# Varying an antibody Fv against Ambispora 8054_t:CDS:1

The target is 8054_t:CDS:1 from Ambispora, possibly a single domain of it.

Target sequence: MTVHTILLIQKTNSRSTRTWFDYSTVALATEAIIAMHEARLTEQYPNLSHINYSVDQLLSFIDEHQEFHALVYDQNLKAYMPRDRNWVKEKVVGHLRRNLQQQNSMELDQPTKEKL

Starting Fv, with heavy (HC) and light (LC) chains each numbered sequentially: VH: DVQLQESGPSLVKPSQTLSLTCSVTGDLLSNLYRSWIRKFPGNRLEYMGYVFLSGISGYNPSLKSRISITRDTSKNQYYLDLNSVTTEDTATYYCANGDLEYWGQGTLVTVSA VL: DIVLTQSPATLSVTPGNSVSLSCRASQSVDKYLHWYQQKSHESPRLLIKYASESLSGIPSRFSGSGSGTDFTLSINSVETEDFGMYFCQQLFNKPSTFGGGTKLEIK

A model of the two together, with the target as the first chain:
Amino acid sequence: MTVHTILLIQKTNSRSTRTWFDYSTVALATEAIIAMHEARLTEQYPNLSHINYSVDQLLSFIDEHQEFHALVYDQNLKAYMPRDRNWVKEKVVGHLRRNLQQQNSMELDQPTKEKL
Amino acid sequence: DVQLQESGPSLVKPSQTLSLTCSVTGDLLSNLYRSWIRKFPGNRLEYMGYVFLSGISGYNPSLKSRISITRDTSKNQYYLDLNSVTTEDTATYYCANGDLEYWGQGTLVTVSA
Amino acid sequence: DIVLTQSPATLSVTPGNSVSLSCRASQSVDKYLHWYQQKSHESPRLLIKYASESLSGIPSRFSGSGSGTDFTLSINSVETEDFGMYFCQQLFNKPSTFGGGTKLEIK
């Protein structure tokens, strides 16, 4: 299901740090946010051999930005609905919980089709 | 309760590629990447590398371009590929979570002609 | 690579006594050092994080100390289930490295 999603980000108080990214789904936008955090960690700690992080640290990554919002296309309104920082955080956490818990349950009950 | 389990062949011939899978269940949201470690005969441990949830990876330089660590988030599985193996790659291979708090049971891989 | 030297290689102890295991790094690793226990036919078990941080589910008789290059794992009143191998690991610089281990055995 395609739900076009635009991330609007400003890293610091400077307007020169404003940028945007677009994705065909909310899930792809959340995956991109995770990738942004992980890439930043590898850049900040290039010599460390282990860079563990928690979901709380991922959420703090979002909070470190001056602005972090989304515009999400709504087919019924034929318009982009603005979504604030808290909505974005909830979608990131929900994405992680659904994927990790759903995949674990599916692996225990139903082997993946790729293995058959 | 996090559980990790390694699977793959127990015998690999020299010059072939060693391929292992780590299957993870019960994962906690506090540990979002996976590592591979091996233990040689004689109790020597070697950290091989890691992969993040996004697919970003980092490797032990001693393994150079022979190693590839990847993942499939839809299956909650993580993979080790080690190319061009020799008898010196004979070891017990472990996967572990990001802070190495939970380890798999280990799988012995023997490289022999 | 940062070399971790563990001493002694083997430590024989009567249950109930206390012991200390040493890990020395070839250069400073700050507090980025972990301790592991590995019993026969088992996987390694993380005992201590970042030199001295305790973990839920690890008996309080295990404690760690040190920073920089010199680190100690202490076991107060060794119990029979404590026998096995102990490893230190540095996480300060790539590649992460392990010590050669200390075998704790019954006297």

Every structure and outcome here is a computed prediction, not a laboratory measurement.

## 1. HC G26K and LC F92Y

HC G26K/LC F92Y is predicted to leave the binder about as sticky toward the target as the starting design, which remains the baseline. In CDR-H1, HC Lys26 only brushes target Asn104 and Glu107. In CDR-L3, LC Tyr92 grazes target Asn47 to Ser49, as the phenylalanine did. Both positions seem too peripheral to matter much, and new hydrogen bonds elsewhere to target His50 bring no clear benefit.

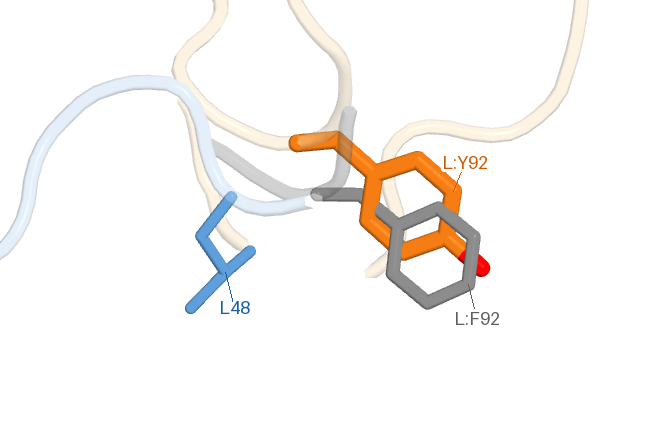
LC F92Y beside target Leu48, with the old side chain gray, the new one orange and target residues blue. Here and below, any dashes link polar atoms that lie close in one sampled model; the discussion ignores those that don't recur across predictions.

## 2. HC Y33A and LC L91P

Following HC Y33A/LC L91P, the binder is predicted to bind more strongly, and both changes enter the baseline. HC Tyr33 in CDR-H1 packed against target Ile51 and Asn52; the alanine instead hydrogen-bonds to Asn52 through its backbone. Neighboring HC Leu32 gains main-chain hydrogen bonds to target Asn52 and Tyr53. In CDR-L3, LC Pro91 keeps the leucine's packing on target His50 but drops a hydrogen bond to Ser49. Removing the bulky ring may let CDR-H1 lie closer to the target loop, although the proline could also contribute.

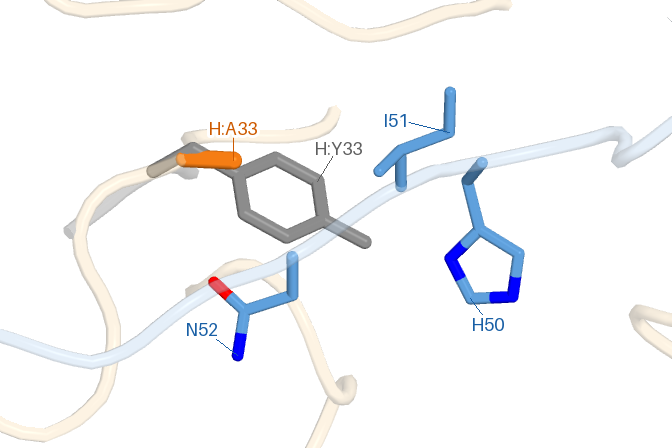
HC Y33A with target His50, Ile51 and Asn52.

## 3. HC S54L and LC P91A

The modeled complex suggests that HC S54L/LC P91A greatly loosens binding relative to the baseline. HC Ser54 in CDR-H2 hydrogen-bonds to target Glu38 through both backbone and hydroxyl. Leucine covers more of the helix, reaching target Glu31 and Ile34, but keeps only the backbone bond, and HC Ile56 loses target Ala39. LC Ala91 still packs on target His50. Depriving a carboxylate of its hydroxyl partner is a plausible cost, as is losing proline's rigidity.

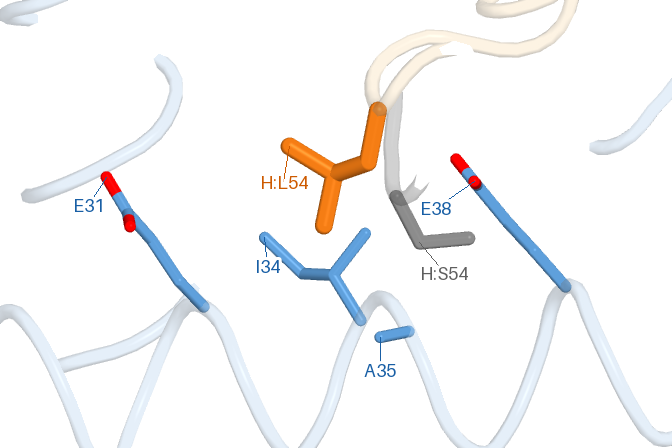
HC S54L with target Glu31, Ile34, Ala35 and Glu38.

## 4. HC G98D and LC P91R

The binder bearing HC G98D/LC P91R is expected to engage the target far less tightly than the baseline does. In CDR-H3, HC Asp98 adds packing and a side-chain hydrogen bond to the glycine's backbone bond with target His50. LC Arg91 also packs on that histidine and bonds to target Ser49. However, HC Leu32 loses its bond to target Asn52, and HC Tyr50 leaves target Ile51. Two charged groups beside one histidine may crowd the site and be costly to strip of water.

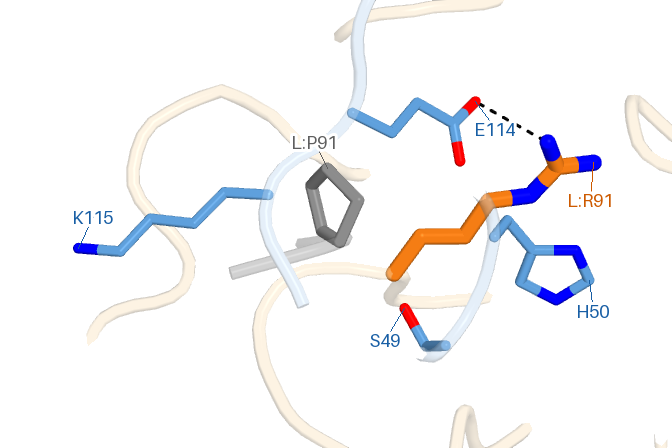
LC P91R with target Ser49, His50, Glu114 and Lys115.

## 5. HC Y50P and LC P91Y

HC Y50P/LC P91Y renders the binder less sticky in the prediction. HC Tyr50 in CDR-H2 rested on target Ile51, whereas the proline meets target Leu48. LC Tyr91 merely skims the target loop, giving up the proline's packing on His50, and framework HC Tyr47 loses that histidine too. The pocket around target His50 appears to loosen, through either change or both.

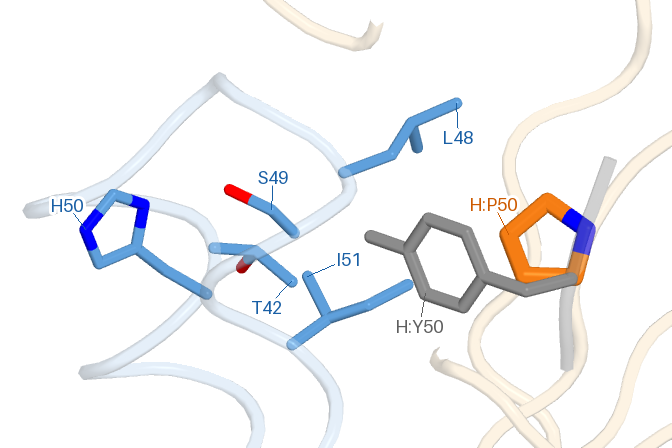
HC Y50P with target Thr42 and Leu48 to Ile51.

## 6. HC L32M and HC R34F

Following HC L32M/R34F, the binder is predicted to bind about as strongly as before, so the baseline stands. HC Met32 preserves the leucine's backbone bonds to target Asn52 and Tyr53, and trades packing on target Ser54 for Val55 and Leu96. HC Arg34 scarcely reached target Leu100, and the phenylalanine makes no lasting contact. A flexible hydrophobic side chain seems a workable substitute at HC position 32.

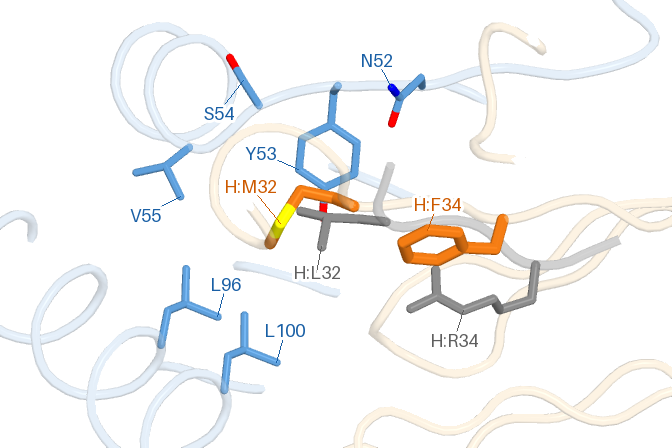
HC L32M/R34F with target Asn52 to Val55, Leu96 and Leu100.

## 7. HC L29I and LC F92W

The model suggests that HC L29I/LC F92W loosens binding greatly, yielding no reliable placement on the target. In the baseline, HC Leu29 of CDR-H1 pairs its backbone with target Val55 and packs against Val55 and Leu96, while LC Phe92 only grazes the target. Isoleucine's branch next to the backbone might disturb that pairing, or tryptophan might be too large. Without a dependable structure, both ideas are conjecture.

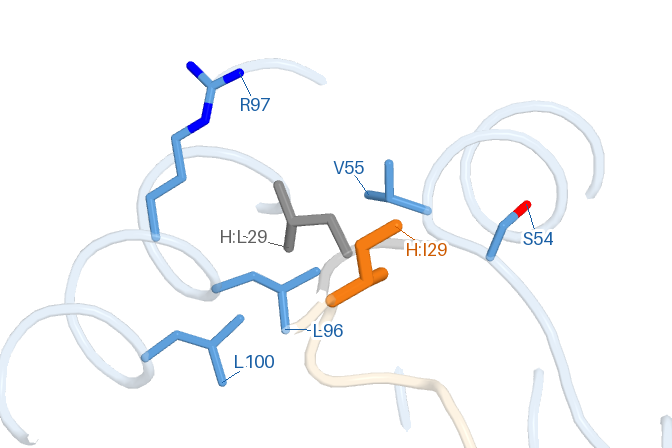
HC L29I laid onto the baseline pose, with target Ser54, Val55, Leu96, Arg97 and Leu100.

## 8. HC G26N and HC I56P

The binder bearing HC G26N/I56P is expected to hold the target less tightly than the baseline does. HC Ile56 in CDR-H2 lay against target Glu38 and Ala39, but the shorter proline hardly reaches Glu38. HC Asn26 adds only a faint contact with target Leu100 where glycine had none. Lost cover on the helix probably outweighs the new contacts elsewhere with target Asn99 and Gln101.

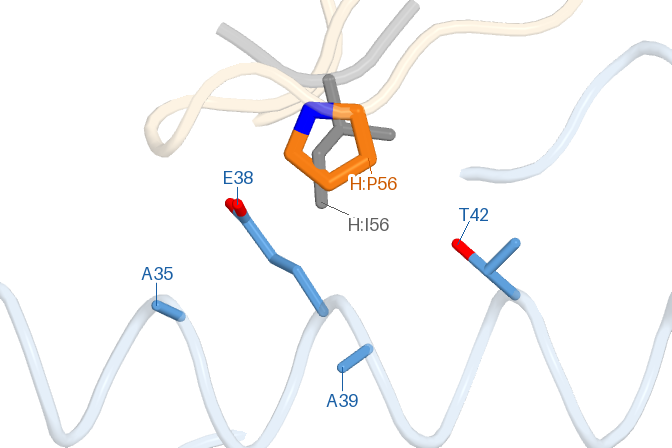
HC I56P with target Ala35, Glu38, Ala39 and Thr42.

## 9. HC L32N and HC D99Y

HC L32N/D99Y is predicted to make the binder much less sticky. HC Asn32 still packs on target Tyr53 and bonds to its backbone, but the leucine's main-chain bonds to Asn52 and Tyr53 disappear. In CDR-H3, HC Tyr99 packs on target Asn52, which the aspartate only brushed. The binder shifts, and HC Leu53 loses its backbone bond to target Glu38. A polar side chain at HC position 32 may hold the loop in register poorly, though the tyrosine could also drive the shift.

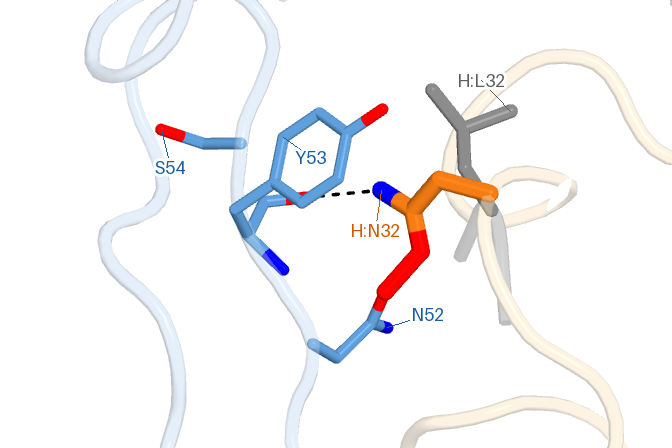
HC L32N with target Asn52, Tyr53 and Ser54, the old binder laid onto the new pose.

## 10. HC S54K and LC K94P

Following HC S54K/LC K94P, predicted binding is far weaker, and the model settles on no trustworthy pose. Lysine might seem a natural partner for target Glu38, but like the earlier leucine it replaces the compact hydroxyl of HC Ser54 with a long side chain. In CDR-L3, LC Lys94 paired its backbone with target Asn47 and packed on Ser49. Proline has no amide hydrogen and restricts the backbone, so it may upset that pairing. Either change could be responsible.

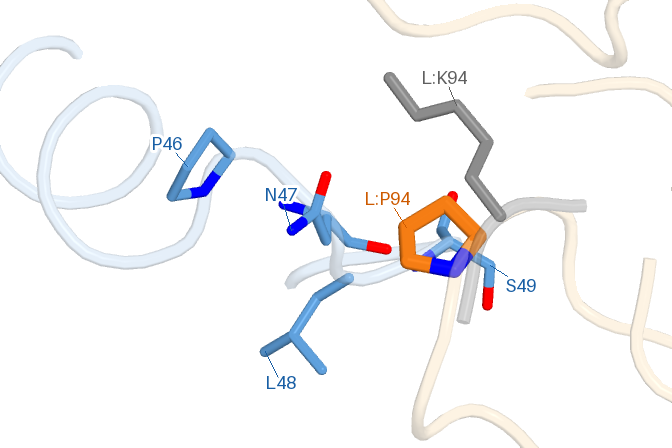
LC K94P laid onto the baseline pose, with target Pro46 to Ser49.

## 11. HC L28V and HC R34W

The modeled complex suggests that HC L28V/R34W tightens binding, and this variant becomes the baseline. HC Val28 packs against target Leu100, where the leucine had no stable contact, while HC Trp34 gives up the arginine's faint touch. HC Leu29 gains target Gln101, and HC Asp99 packs on target Asn52. Valine may seat CDR-H1 better on the helix, and tryptophan may brace the loop from within. Variant 6 gained similar contacts without benefit, so contacts explain this only partly.

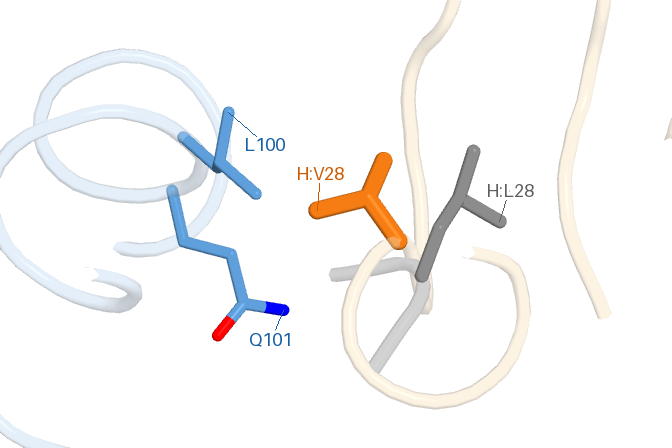
HC L28V with target Leu100 and Gln101.

## 12. HC Y50L and HC L53M

The binder bearing HC Y50L/L53M is expected to engage the target less tightly than the baseline does. In CDR-H2, HC Met53 retains the backbone bond to target Glu38 and the packing on target Leu100, but loses Ile34. Leucine's branched tip may be better at bridging these two hydrophobic residues. HC Leu50 touches the target only lightly, as the tyrosine does in this baseline, so any cost there is not apparent from contacts.

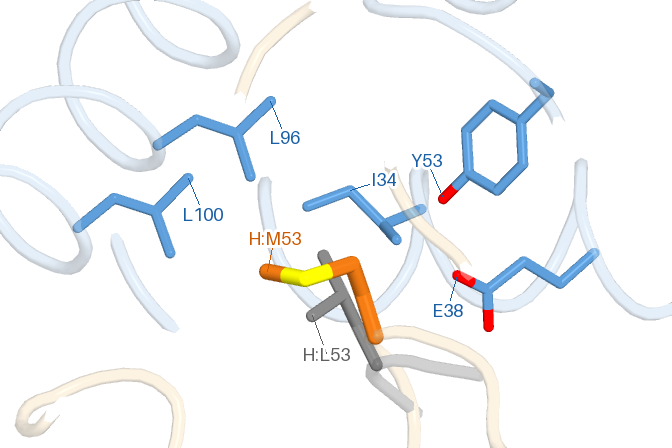
HC L53M with target Ile34, Glu38, Tyr53, Leu96 and Leu100.

## 13. HC S30L and HC L32V

HC S30L/L32V renders the binder much less sticky in the model. HC Leu30 packs on target Val55 and Leu96, where the serine only skirted Asn52 to Ser54. HC Val32 keeps packing on target Tyr53 but forfeits the leucine's backbone bonds. HC Leu29 also loses its pairing with target Val55, and HC Asn31 its bond to target Asn52. The added leucine may compete for the site of HC Leu29, or valine may distort the backbone.

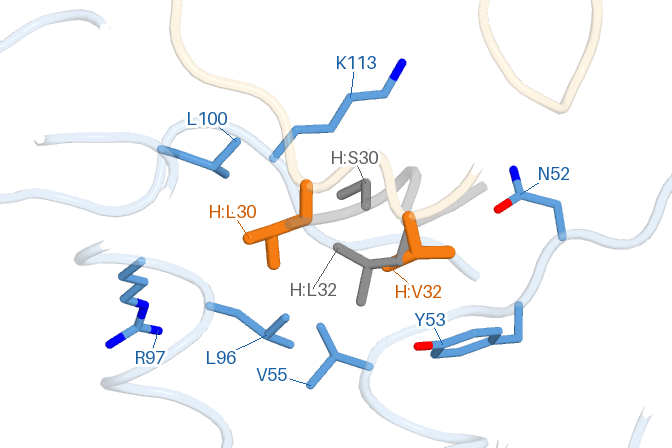
HC S30L/L32V with target Asn52, Tyr53, Val55, Leu96, Arg97, Leu100 and Lys113.

## 14. HC N31H and HC D99E

Following HC N31H/D99E, the binder is predicted to bind more weakly. HC Asn31 in CDR-H1 hydrogen-bonds to target Asn52, whereas histidine only grazes Asn52 and Tyr53. HC Glu99 packs on target Asn52 just as the aspartate did. The lost bond is the likelier cause, and a new one between the LC Pro91 backbone and target Ser49 does not compensate.

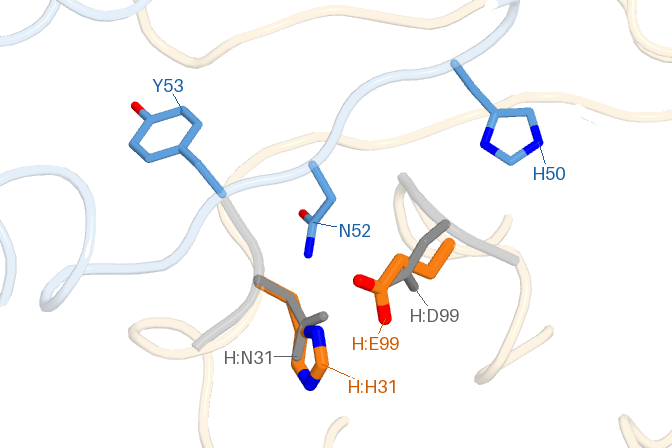
HC N31H/D99E with target His50, Asn52 and Tyr53.

## 15. LC F92Y and LC S96G

The modeled complex suggests that LC F92Y/S96G tightens binding, and both CDR-L3 changes join the baseline. LC Tyr92 brushes target Asn47 and Leu48 as the phenylalanine did. LC Gly96 loses the serine's backbone bond to target Ser49, and LC Gln89 loses a bond to target His50. In exchange, LC Lys94 bonds to the backbone of target Pro46, and HC Leu29 gains target Arg97. These trades do not clearly explain the result. Glycine may let the loop relax, but the tyrosine's share is unknown, since variant 1 also had a second change.

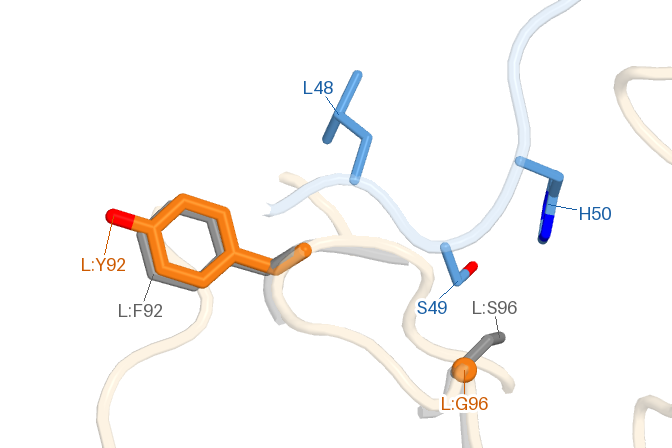
LC F92Y/S96G with target Leu48, Ser49 and His50.

## 16. HC N31Q and HC L32Y

The binder bearing HC N31Q/L32Y is expected to engage the target far less tightly than the baseline does. HC Gln31, like the earlier histidine, misses the asparagine's bond to target Asn52. HC Tyr32 packs on target Tyr53, Ser54 and Leu96 but loses the leucine's backbone bonds, and HC Leu29 comes away from target Val55. The rigid ring may pry CDR-H1 off the target in a way that flexible methionine did not.

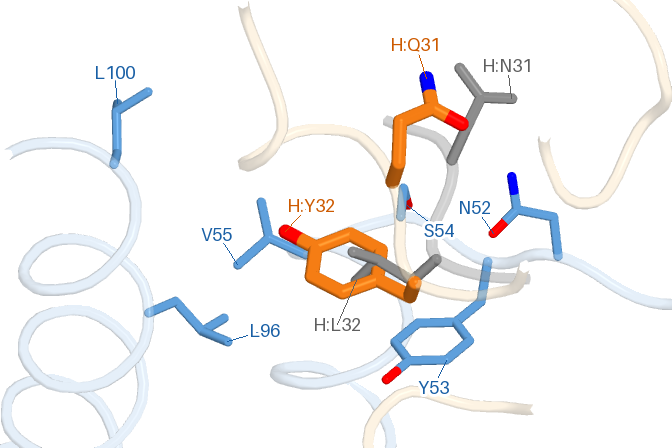
HC N31Q/L32Y with target Asn52 to Val55, Leu96 and Leu100.

## What the predictions favor

The best design is variant 15, which carries HC L28V/Y33A/R34W and LC L91P/F92Y/S96G. Its interface is modeled with confidence, and its predicted binding is far stronger than that of the starting Fv.

Final sequences: VH: DVQLQESGPSLVKPSQTLSLTCSVTGDVLSNLAWSWIRKFPGNRLEYMGYVFLSGISGYNPSLKSRISITRDTSKNQYYLDLNSVTTEDTATYYCANGDLEYWGQGTLVTVSA VL: DIVLTQSPATLSVTPGNSVSLSCRASQSVDKYLHWYQQKSHESPRLLIKYASESLSGIPSRFSGSGSGTDFTLSINSVETEDFGMYFCQQPYNKPGTFGGGTKLEIK

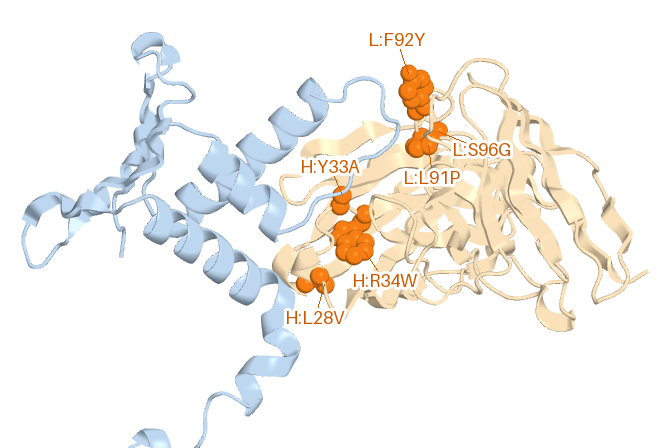
The final complex, with the target pale blue, the binder pale orange and side chains that differ from the start as orange spheres.

Because every variant combines two changes, preferences at single positions remain inferences.

Above all, the predictions favor CDR-H1 lying closely along target Asn52 to Val55. HC Leu29 and Leu32 provide backbone pairing and hydrophobic packing, HC Asn31 bonds to target Asn52, and a small HC Ala33 appears to make room. Methionine seems tolerated at HC position 32, while asparagine, valine and tyrosine all accompany large predicted losses.

On the helices, the models favor a small hydroxyl at HC position 54 for target Glu38, with aliphatic side chains nearby: HC Leu53 on target Ile34 and Leu100, HC Ile56 on target Ala39, and HC Val28 on target Leu100. HC Phe52, never varied, packs against target Glu38, Leu41, Ile51 and Tyr53.

At the target loop from Pro46 to His50, they favor compact LC Pro91 and HC Tyr47 and Tyr50 around the histidine, with LC Lys94 pairing along the backbone.

The predictions disfavor charged groups crowded against target His50, long side chains at HC position 54, and prolines at HC positions 50 and 56 or LC position 94. Extra packing that costs CDR-H1 its backbone hydrogen bonds is consistently a poor trade in these models.